User: The target is a plasmid stabilization protein from Desulfonatronum: MKQVWFYPDAEIEMTEAAAFYEKQQSDLGKRFLTAVQDAVNRIVINPRLYPAVELDVRRCLTKTFPVGVLFRERPDEIIVVAVMHLHRYPNYWKHRNTTPPHPIKL

The starting nanobody is: QVQLVESGGGLVQAGGSLRLSCAASGRIFDIIAMGWFRQAPGKEREIVGAIRWFGGNTYYADSVRGRVTISRDYAQNTVYLQMNSLKPEDTAVYYCAAAKASPYGYGLDEEDVAYWGQGTQVTVSS

Co-folded model of the target and the binder:
Amino acid sequence: MKQVWFYPDAEIEMTEAAAFYEKQQSDLGKRFLTAVQDAVNRIVINPRLYPAVELDVRRCLTKTFPVGVLFRERPDEIIVVAVMHLHRYPNYWKHRNTTPPHPIKL
Amino acid sequence: QVQLVESGGGLVQAGGSLRLSCAASGRIFDIIAMGWFRQAPGKEREIVGAIRWFGGNTYYADSVRGRVTISRDYAQNTVYLQMNSLKPEDTAVYYCAAAKASPYGYGLDEEDVAYWGQGTQVTVSS
């Protein structure tokens, strides 16, 4: 199965959203991250199931939060471009100027 | 703040196996990668391996490749280090480490580690 990488801005966005939800209710941040992981798992299984929203970027919605996972498919990897709240401007992520994730040298 | 607590260290004979655990608590939502470093007496601390929390990509240092496996449990906020075919040169204090999300985004290089555990001793007897 393809490996999954996040653009740095997408990771920051996701962790900030989790902190926001956790502040609203204990464990809600954990449930949010679980919902994102579920969406990522569904993307990995069949990335082409999810409709393109712009050129080569597709969107998989989480089941329980108002959040979409925007991603690109590469031959050997899935790249998450955004973890997007559905009320944001649709194109706010398009100017993200990120280098693809380094192969892990963590 | 995040606290990391290691367990599973101890004494084992050469050729044996150990499984280390590292449980994370506190503000864990900032964590994007976790991993393990080790420091033998008189040596510099070195990375053993790491896992990205989302996506699950793993890295292993050449000195342990093929003998260790890192895995994670989302429900328990825990990372594991399974070590097999242990050698006396694997004797060290093993430290759990975690990195936060940042605009520069990638690493578990030692200087990028945001949180350290207190360490657990692994001793491999010949």
């Amino acid at each position: 199965m393809k490996q999954v990488w996040f653009y740095p801005d997408a990771e920051i966005e996701m962790t900030e959203a989790a902190a926001f939800y956790e502040k609203q209710q204990s464990d809600l941040g954990k449930r949010f991250l679980t919902a994102v992981q579920d969406a990522v798992n569904r993307i990995v299984i069949n990335p082409r199931l999810y409709p393109a929203v712009e050129l080569d970027v597709r969107r998989c919605l989480t089941k329980t939060f108002p959040v979409g996972v925007l991603f690109r498919e590469r031959p050997d990897e899935i790249i998450v471009v955004a973890v997007m709240h559905l009320h944001r401007y649709p194109n706010y992520w398009k100017h993200r100027n990120t280098t693809p994730p380094h192969p892990i040298k963590l | 703040q995040v606290q990391l607590v290691e367990s599973g260290g101890g004494l084992v004979q050469a050729g044996g196996s150990l499984r280390l655990s590292c449980a994370a608590s506190g503000r864990i939502f900032d964590i994007i990668a976790m991993g393990w470093f080790r420091q033998a007496p008189g040596k510099e601390r070195e990375i053993v391996g790491a896992i990205r929390w989302f996506g699950g990509n793993t890295y292993y240092a050449d000195s342990v490749r093929g003998r260790v496996t890192i895995s994670r449990d989302y429900a328990q906020n825990t990372v594991y280090l399974q070590m097999n075919s242990l050698k006396p040169e694997d004797t060290a204090v093993y430290y759990c480490a975690a990195a936060k999300a940042s605009p520069y985004g990638y690493g578990l290089d030692e200087e990028d580690v945001a949180y350290w555990g207190q360490g657990t001793q692994v001793t491999v007897s010949s």

How does it sit?

Reply: All structures here are computed, and every effect on binding is a prediction model's judgment of the interface, not a measurement. Numbering runs sequentially along each chain.

In CDR1, Phe29 rests on the target's helices around Ala18, Glu22 and Leu33. In CDR2, Phe54 meets target Phe6, Met14 and Leu33, while Arg52 forms a salt bridge with target Glu11. In CDR3, Ala101 and Pro103 cover target Ile12.

User: What about a binder with methionine in place of Ile32 and arginine in place of Gly107?

Reply: Predicted binding is weaker. Ile32 lies against target Glu11, and Gly107 grazes target Lys105 and Leu106. The mutant cannot be placed reliably, perhaps because one of the longer side chains crowds the interface.

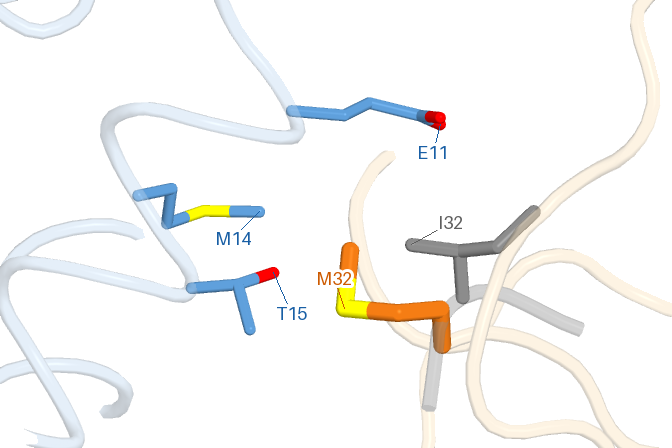
Methionine in place of Ile32 near target Glu11, Met14 and Thr15, with the old side chain gray, the new orange and the target blue. Dashes in these pictures mark polar contacts in a single prediction; some don't hold up in repeat predictions, and the text doesn't count them.

User: Phenylalanine in place of Asn57 and tyrosine in place of Leu108?

Reply: The calculation disfavors this mutant. Asn57 meets target Gln3 and Trp5, and Leu108 meets target Leu106. The rings may fit poorly, though no dependable pose shows how.

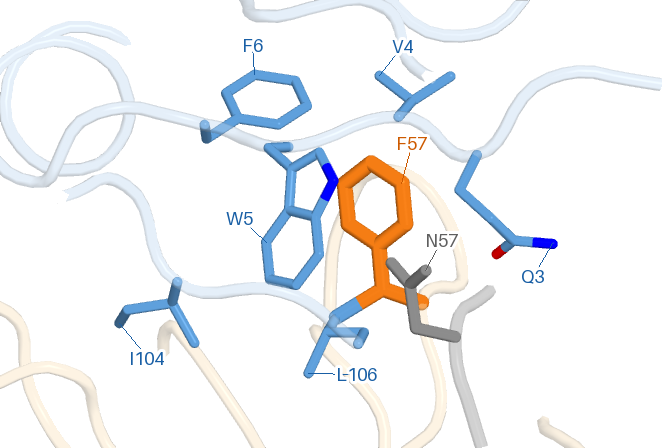
Phenylalanine in place of Asn57, near target Gln3 and Trp5.

User: Tyrosine in place of Phe29 and arginine in place of Tyr106?

Reply: This outperforms the start in silico and becomes the best design so far. Tyr29 keeps target Ala18 and Glu22, trading Gly29, Lys30 and Leu33 for Ala19, possibly because its hydroxyl prefers more exposure. Position 106 leaves target Pro101 and only brushes target Pro103 and Ile104, while binder Arg52 gains a hydrogen bond to the target's Pro103 backbone. Either substitution could be responsible, and both carry forward.

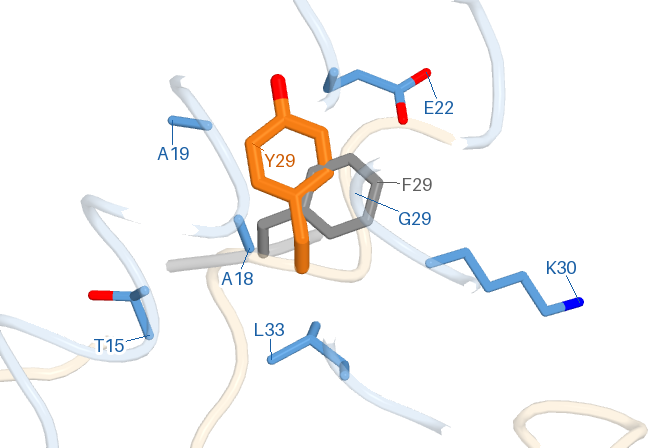
Tyrosine in place of Phe29, near target Ala18, Ala19 and Glu22.

User: Asparagine in place of Tyr29 and aspartate in place of Ser102?

Reply: By the model, this is far less likely to bind, and its pose is uncertain. Asparagine probably cannot cover target Ala18 and Ala19 as a ring does, and aspartate puts charge where serine skims the target's nonpolar Pro8 and Ile12.

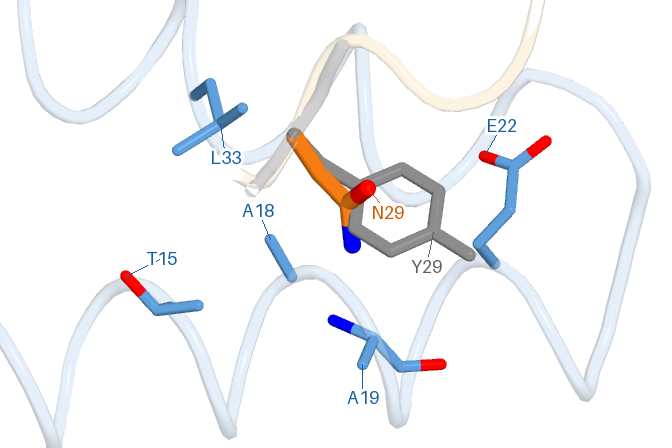
Asparagine in place of Tyr29, near target Ala18, Ala19 and Glu22.

User: Phenylalanine in place of Tyr59 and proline in place of Ser102?

Reply: The pair underperforms in silico. Tyr59 leans on target Ile104 and Leu106. With no credible pose, losing its hydroxyl and stiffening CDR3 both remain possible causes.

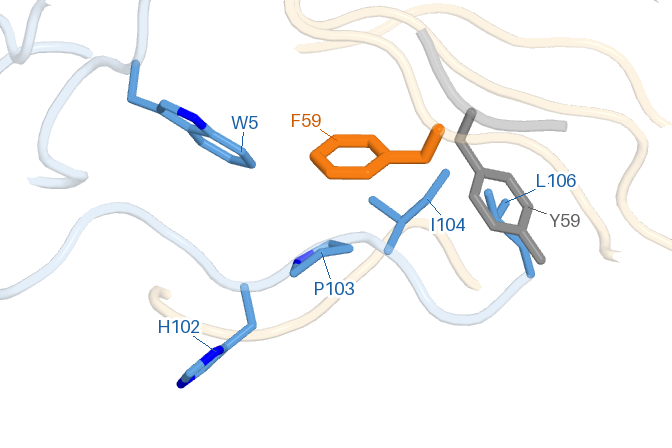
Phenylalanine in place of Tyr59, near target Ile104 and Leu106.

User: Proline in place of Ile28 and alanine in place of Gly107?

Reply: Predicted binding weakens, and the placement becomes doubtful. Ile28 rests against target Lys30, and Gly107 grazes target Ile104. Both substitutions restrict the backbone, which may distort the loops.

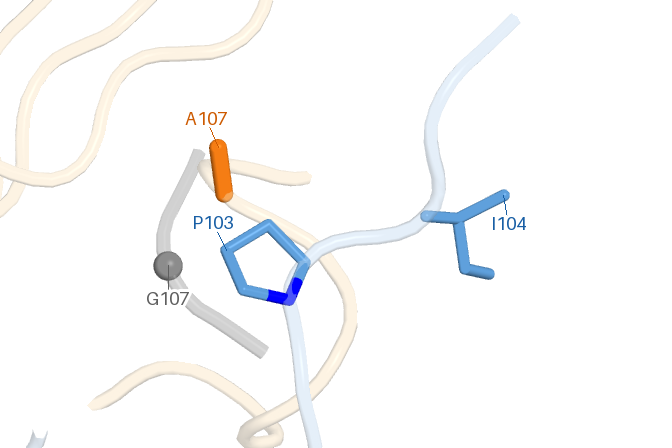
Alanine in place of Gly107, near target Pro103 and Ile104.

User: Tryptophan in place of the binder's Pro103 and alanine in place of Leu108?

Reply: The calculation strongly disfavors this and settles on no pose. Proline fits against target Ile12, where tryptophan may be too large, while alanine could lose leucine's light contact with target Ile104 and Leu106.

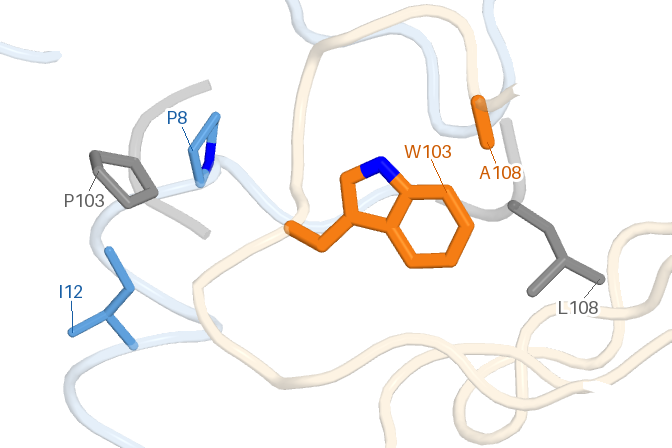
Tryptophan in place of Pro103 and alanine in place of Leu108, laid onto the earlier pose, with target Pro8 and Ile12.

User: Alanine in place of both Pro103 and Gly105?

Reply: This mutant is less likely to bind, by the model. Ala103 only skims target Ile12, position 105 loses its faint contact with target Pro8, and binder Arg52 loses its bond to the target backbone. Proline's ring may suit this hydrophobic spot better.

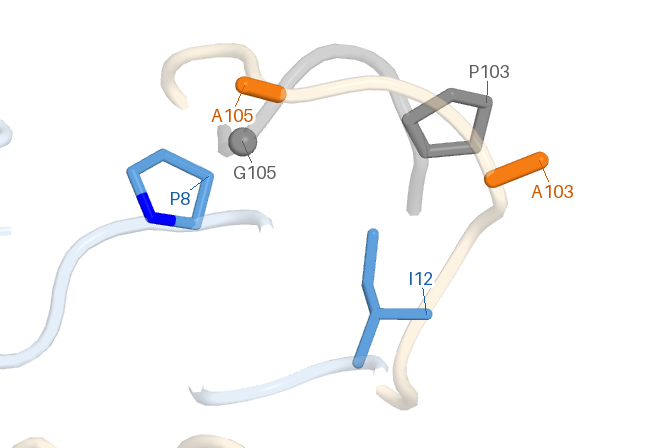
Alanine in place of Pro103 and Gly105, with target Pro8 and Ile12 and the old binder laid onto the new pose.

User: Valine in place of both Tyr29 and Leu108?

Reply: Predicted binding is about the same, so neither is kept. Val29 leaves the target's Ala18 patch for target Gly29 and Leu33, Val108 stays peripheral, and binder Arg52 loses its bond to the target backbone. The new packing may offset the losses.

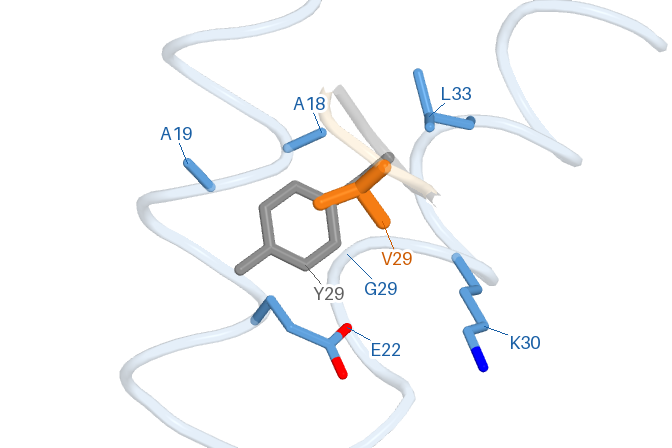
Valine in place of Tyr29, near target Ala18, Gly29 and Leu33.

User: Threonine in place of Gly55 and tyrosine in place of Arg106?

Reply: It underperforms in silico and lacks a reliable pose. Gly55 lightly touches target Val4 and Gln37, as Arg106 does target Pro103 and Ile104. These slight contacts don't explain the result.

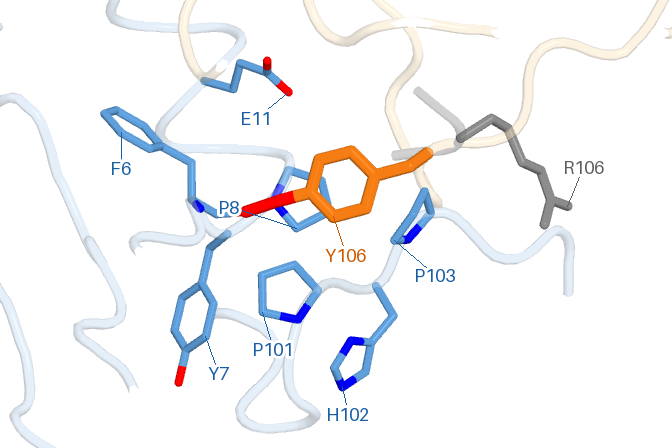
Tyrosine in place of Arg106, near target Pro101 and Pro103.

User: Proline in place of Arg106 and aspartate in place of Gly107?

Reply: Predicted binding is much weaker, with no trustworthy placement. Both original residues only brush the target around Ile104, so altered CDR3 shape seems likelier than lost contact.

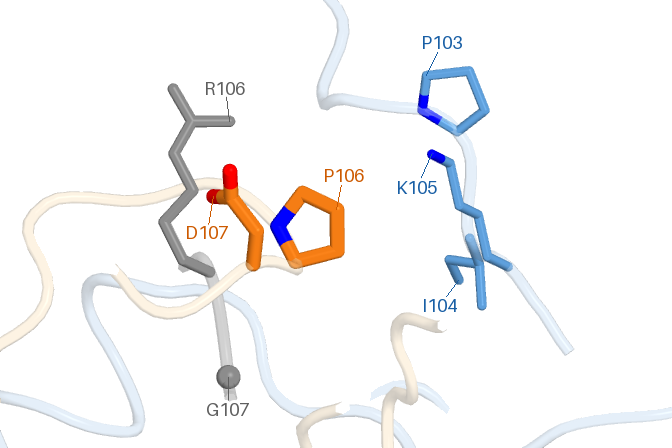
Proline in place of Arg106 and aspartate in place of Gly107, near target Pro103, Ile104 and Lys105.

User: Isoleucine in place of Ser102 and phenylalanine in place of Gly107?

Reply: The calculation disfavors it. The pose shifts, with Phe107 against target Lys105 and Ile102 finding no steady partner. Binder Tyr29 gains a hydrogen bond to target Glu22, and binder Tyr104 reaches target Pro8. These gains apparently fail to repay lost contacts with target Ala19, Pro103 and Leu106.

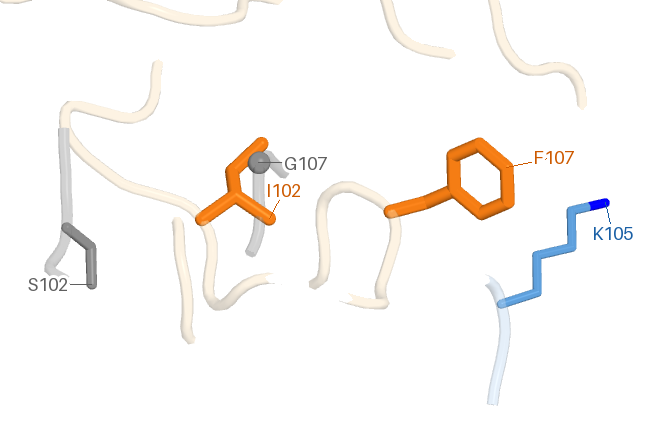
Isoleucine in place of Ser102 and phenylalanine in place of Gly107, with target Lys105 and the old binder laid onto the new pose.

User: Glycine in place of Tyr29 and glutamine in place of Phe54?

Reply: By the model, binding is far less likely, and no clear pose emerges. Glycine removes the ring covering target Ala18 and Ala19, and polar glutamine probably suits the target's oily Phe6, Met14 and Leu33 poorly.

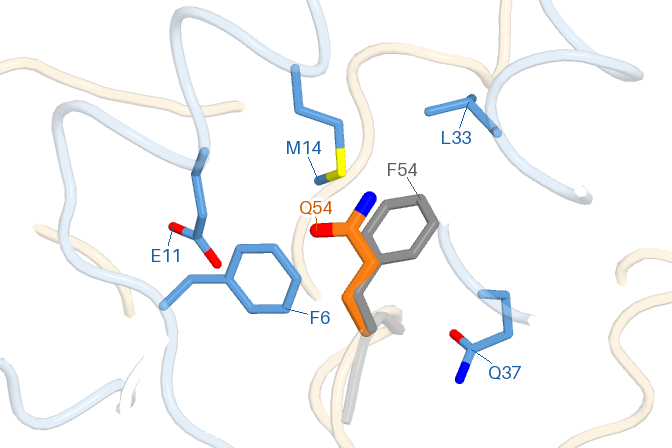
Glutamine in place of Phe54, laid onto the earlier pose, near target Phe6, Met14 and Leu33.

User: Leucine in place of both Ala101 and Asp109?

Reply: This underperforms badly in silico and cannot be placed with confidence. Ala101 sits against target Glu11 and Ile12, perhaps without room for leucine. Asp109's contact with target Leu106 may also matter.

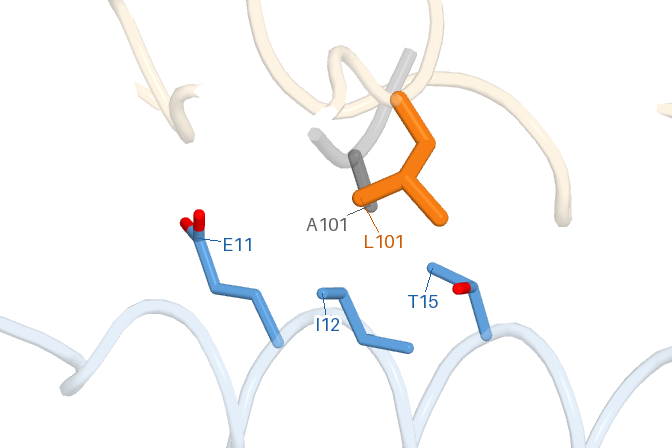
Leucine in place of Ala101, near target Glu11, Ile12 and Thr15.

User: Serine in place of Ala50 and methionine in place of Ala101?

Reply: Predicted binding is far weaker, and the pose is unresolved. Ala50 only grazes target Ile104. A second large drop with a bigger residue at 101 suggests tight space against the target helix, though neither mutant isolates that substitution.

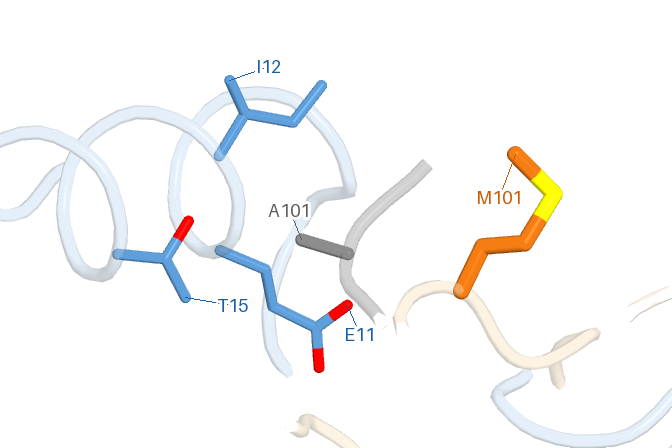
Methionine in place of Ala101, laid onto the earlier pose, near target Glu11, Ile12 and Thr15.

User: Arginine in place of Gly55 and methionine in place of Asn57?

Reply: This is heavily disfavored by the calculation, which finds no convincing pose. Asn57 lies on target Trp5 and hydrogen-bonds to the target's Val4 backbone, a bond methionine's side chain cannot reproduce. Arginine may also be too bulky or polar beside that valine.

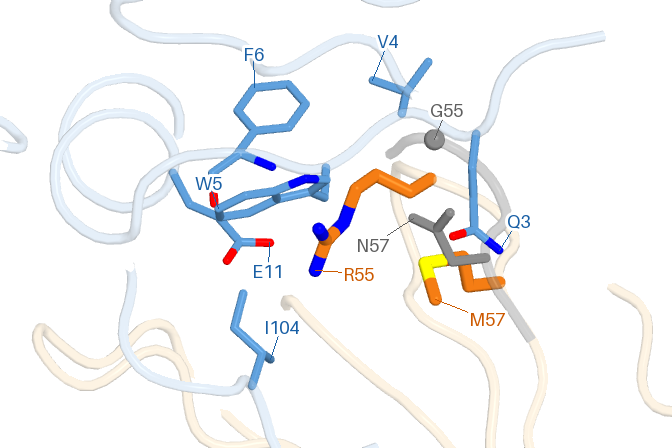
Arginine in place of Gly55 and methionine in place of Asn57, near target Val4 and Trp5.

User: Leucine in place of Phe54 and valine in place of Gly55?

Reply: Predicted binding is much stronger, and both substitutions join the best design so far. Leu54 keeps target Phe6, Met14 and Leu33, and adds target Gln37 through packing and a hydrogen bond from its own backbone. Val55 settles against target Val4, which glycine hardly reaches.

The pose shifts. Binder Tyr74 trades packing against target Gln37 for a backbone hydrogen bond to target Lys30, and binder Arg52 trades its bond with target Pro103 for contact with target Leu106. Two aliphatic side chains may fill this hydrophobic surface better than a ring and a glycine.

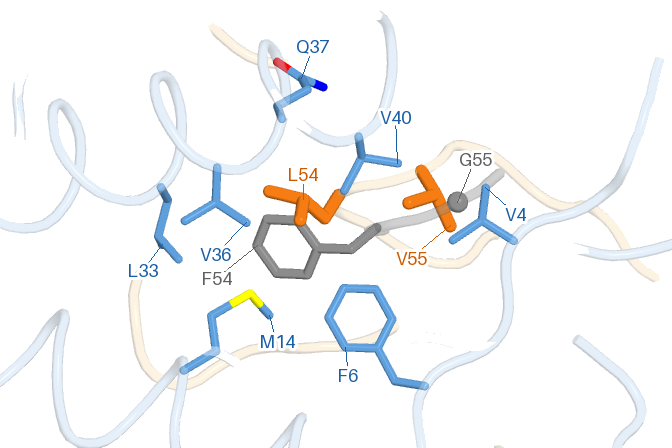
Leucine in place of Phe54 and valine in place of Gly55, near target Val4, Phe6, Met14, Leu33 and Gln37.

User: Proline in place of Tyr59 and isoleucine in place of Pro103?

Reply: The mutant greatly underperforms in silico. Position 59 loses its light touch on target Leu106, and position 103 leaves target Ile12, merely brushing Pro8. The binder shifts, gaining contacts with target Leu33 and Val40 but losing others with Ala19 and Lys30. Proline may also disturb the strand at 59.

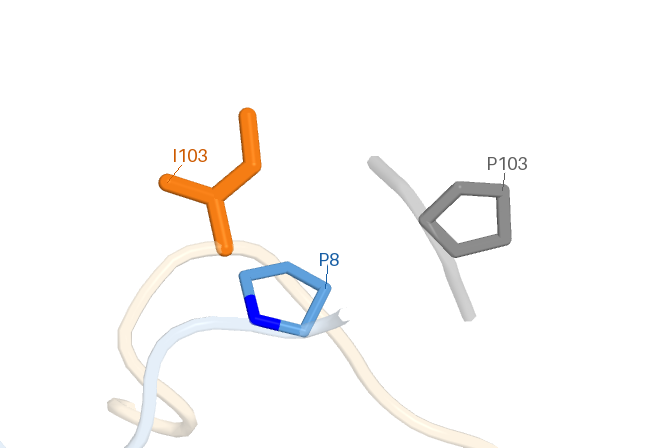
Isoleucine in place of Pro103, with target Pro8 and the old binder laid onto the new pose.

User: Glutamate in place of Asp30 and valine in place of Ile32?

Reply: The calculation favors this, and both are kept. Position 30 still grazes target Thr15, position 32 still meets target Glu11, and binder Tyr74 regains target Gln37. Smaller valine may ease the fit, but such similar contacts leave the cause unclear.

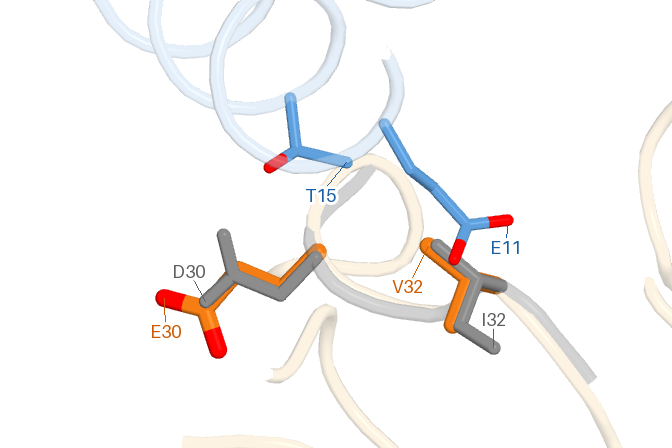
Glutamate in place of Asp30 and valine in place of Ile32, near target Glu11 and Thr15.

User: Which design is best overall?

Reply: The one carrying Tyr29, Glu30, Val32, Leu54, Val55 and Arg106, with far stronger predicted binding than the start: QVQLVESGGGLVQAGGSLRLSCAASGRIYEIVAMGWFRQAPGKEREIVGAIRWLVGNTYYADSVRGRVTISRDYAQNTVYLQMNSLKPEDTAVYYCAAAKASPYGRGLDEEDVAYWGQGTQVTVSS

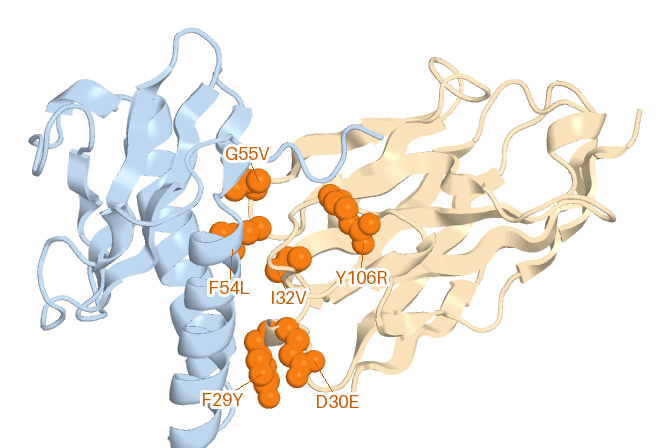
The final complex, with the target pale blue, the binder pale orange and the changed side chains as orange spheres.

User: What does this target want from a binder?

Reply: The predictions favor aliphatic side chains at binder positions 54 and 55, covering target Val4, Phe6, Met14 and Leu33. They favor a nonpolar surface at 29, such as tyrosine's ring, a branched residue at 32, and compact Ala101 and Pro103 against target Ile12. The polar anchors are Arg52 to target Glu11, Asn57 to the target's Val4 backbone, and framework Tyr74 and Asn77 to target Lys30, which binder Ile28 also touches.

They disfavor bulk at 101 and 103, tiny or amide side chains at 29, glutamine at 54, hydrophobic replacements for Asn57, new prolines and replacing Gly107. Because every mutant carries two substitutions, these single-position preferences remain inferences.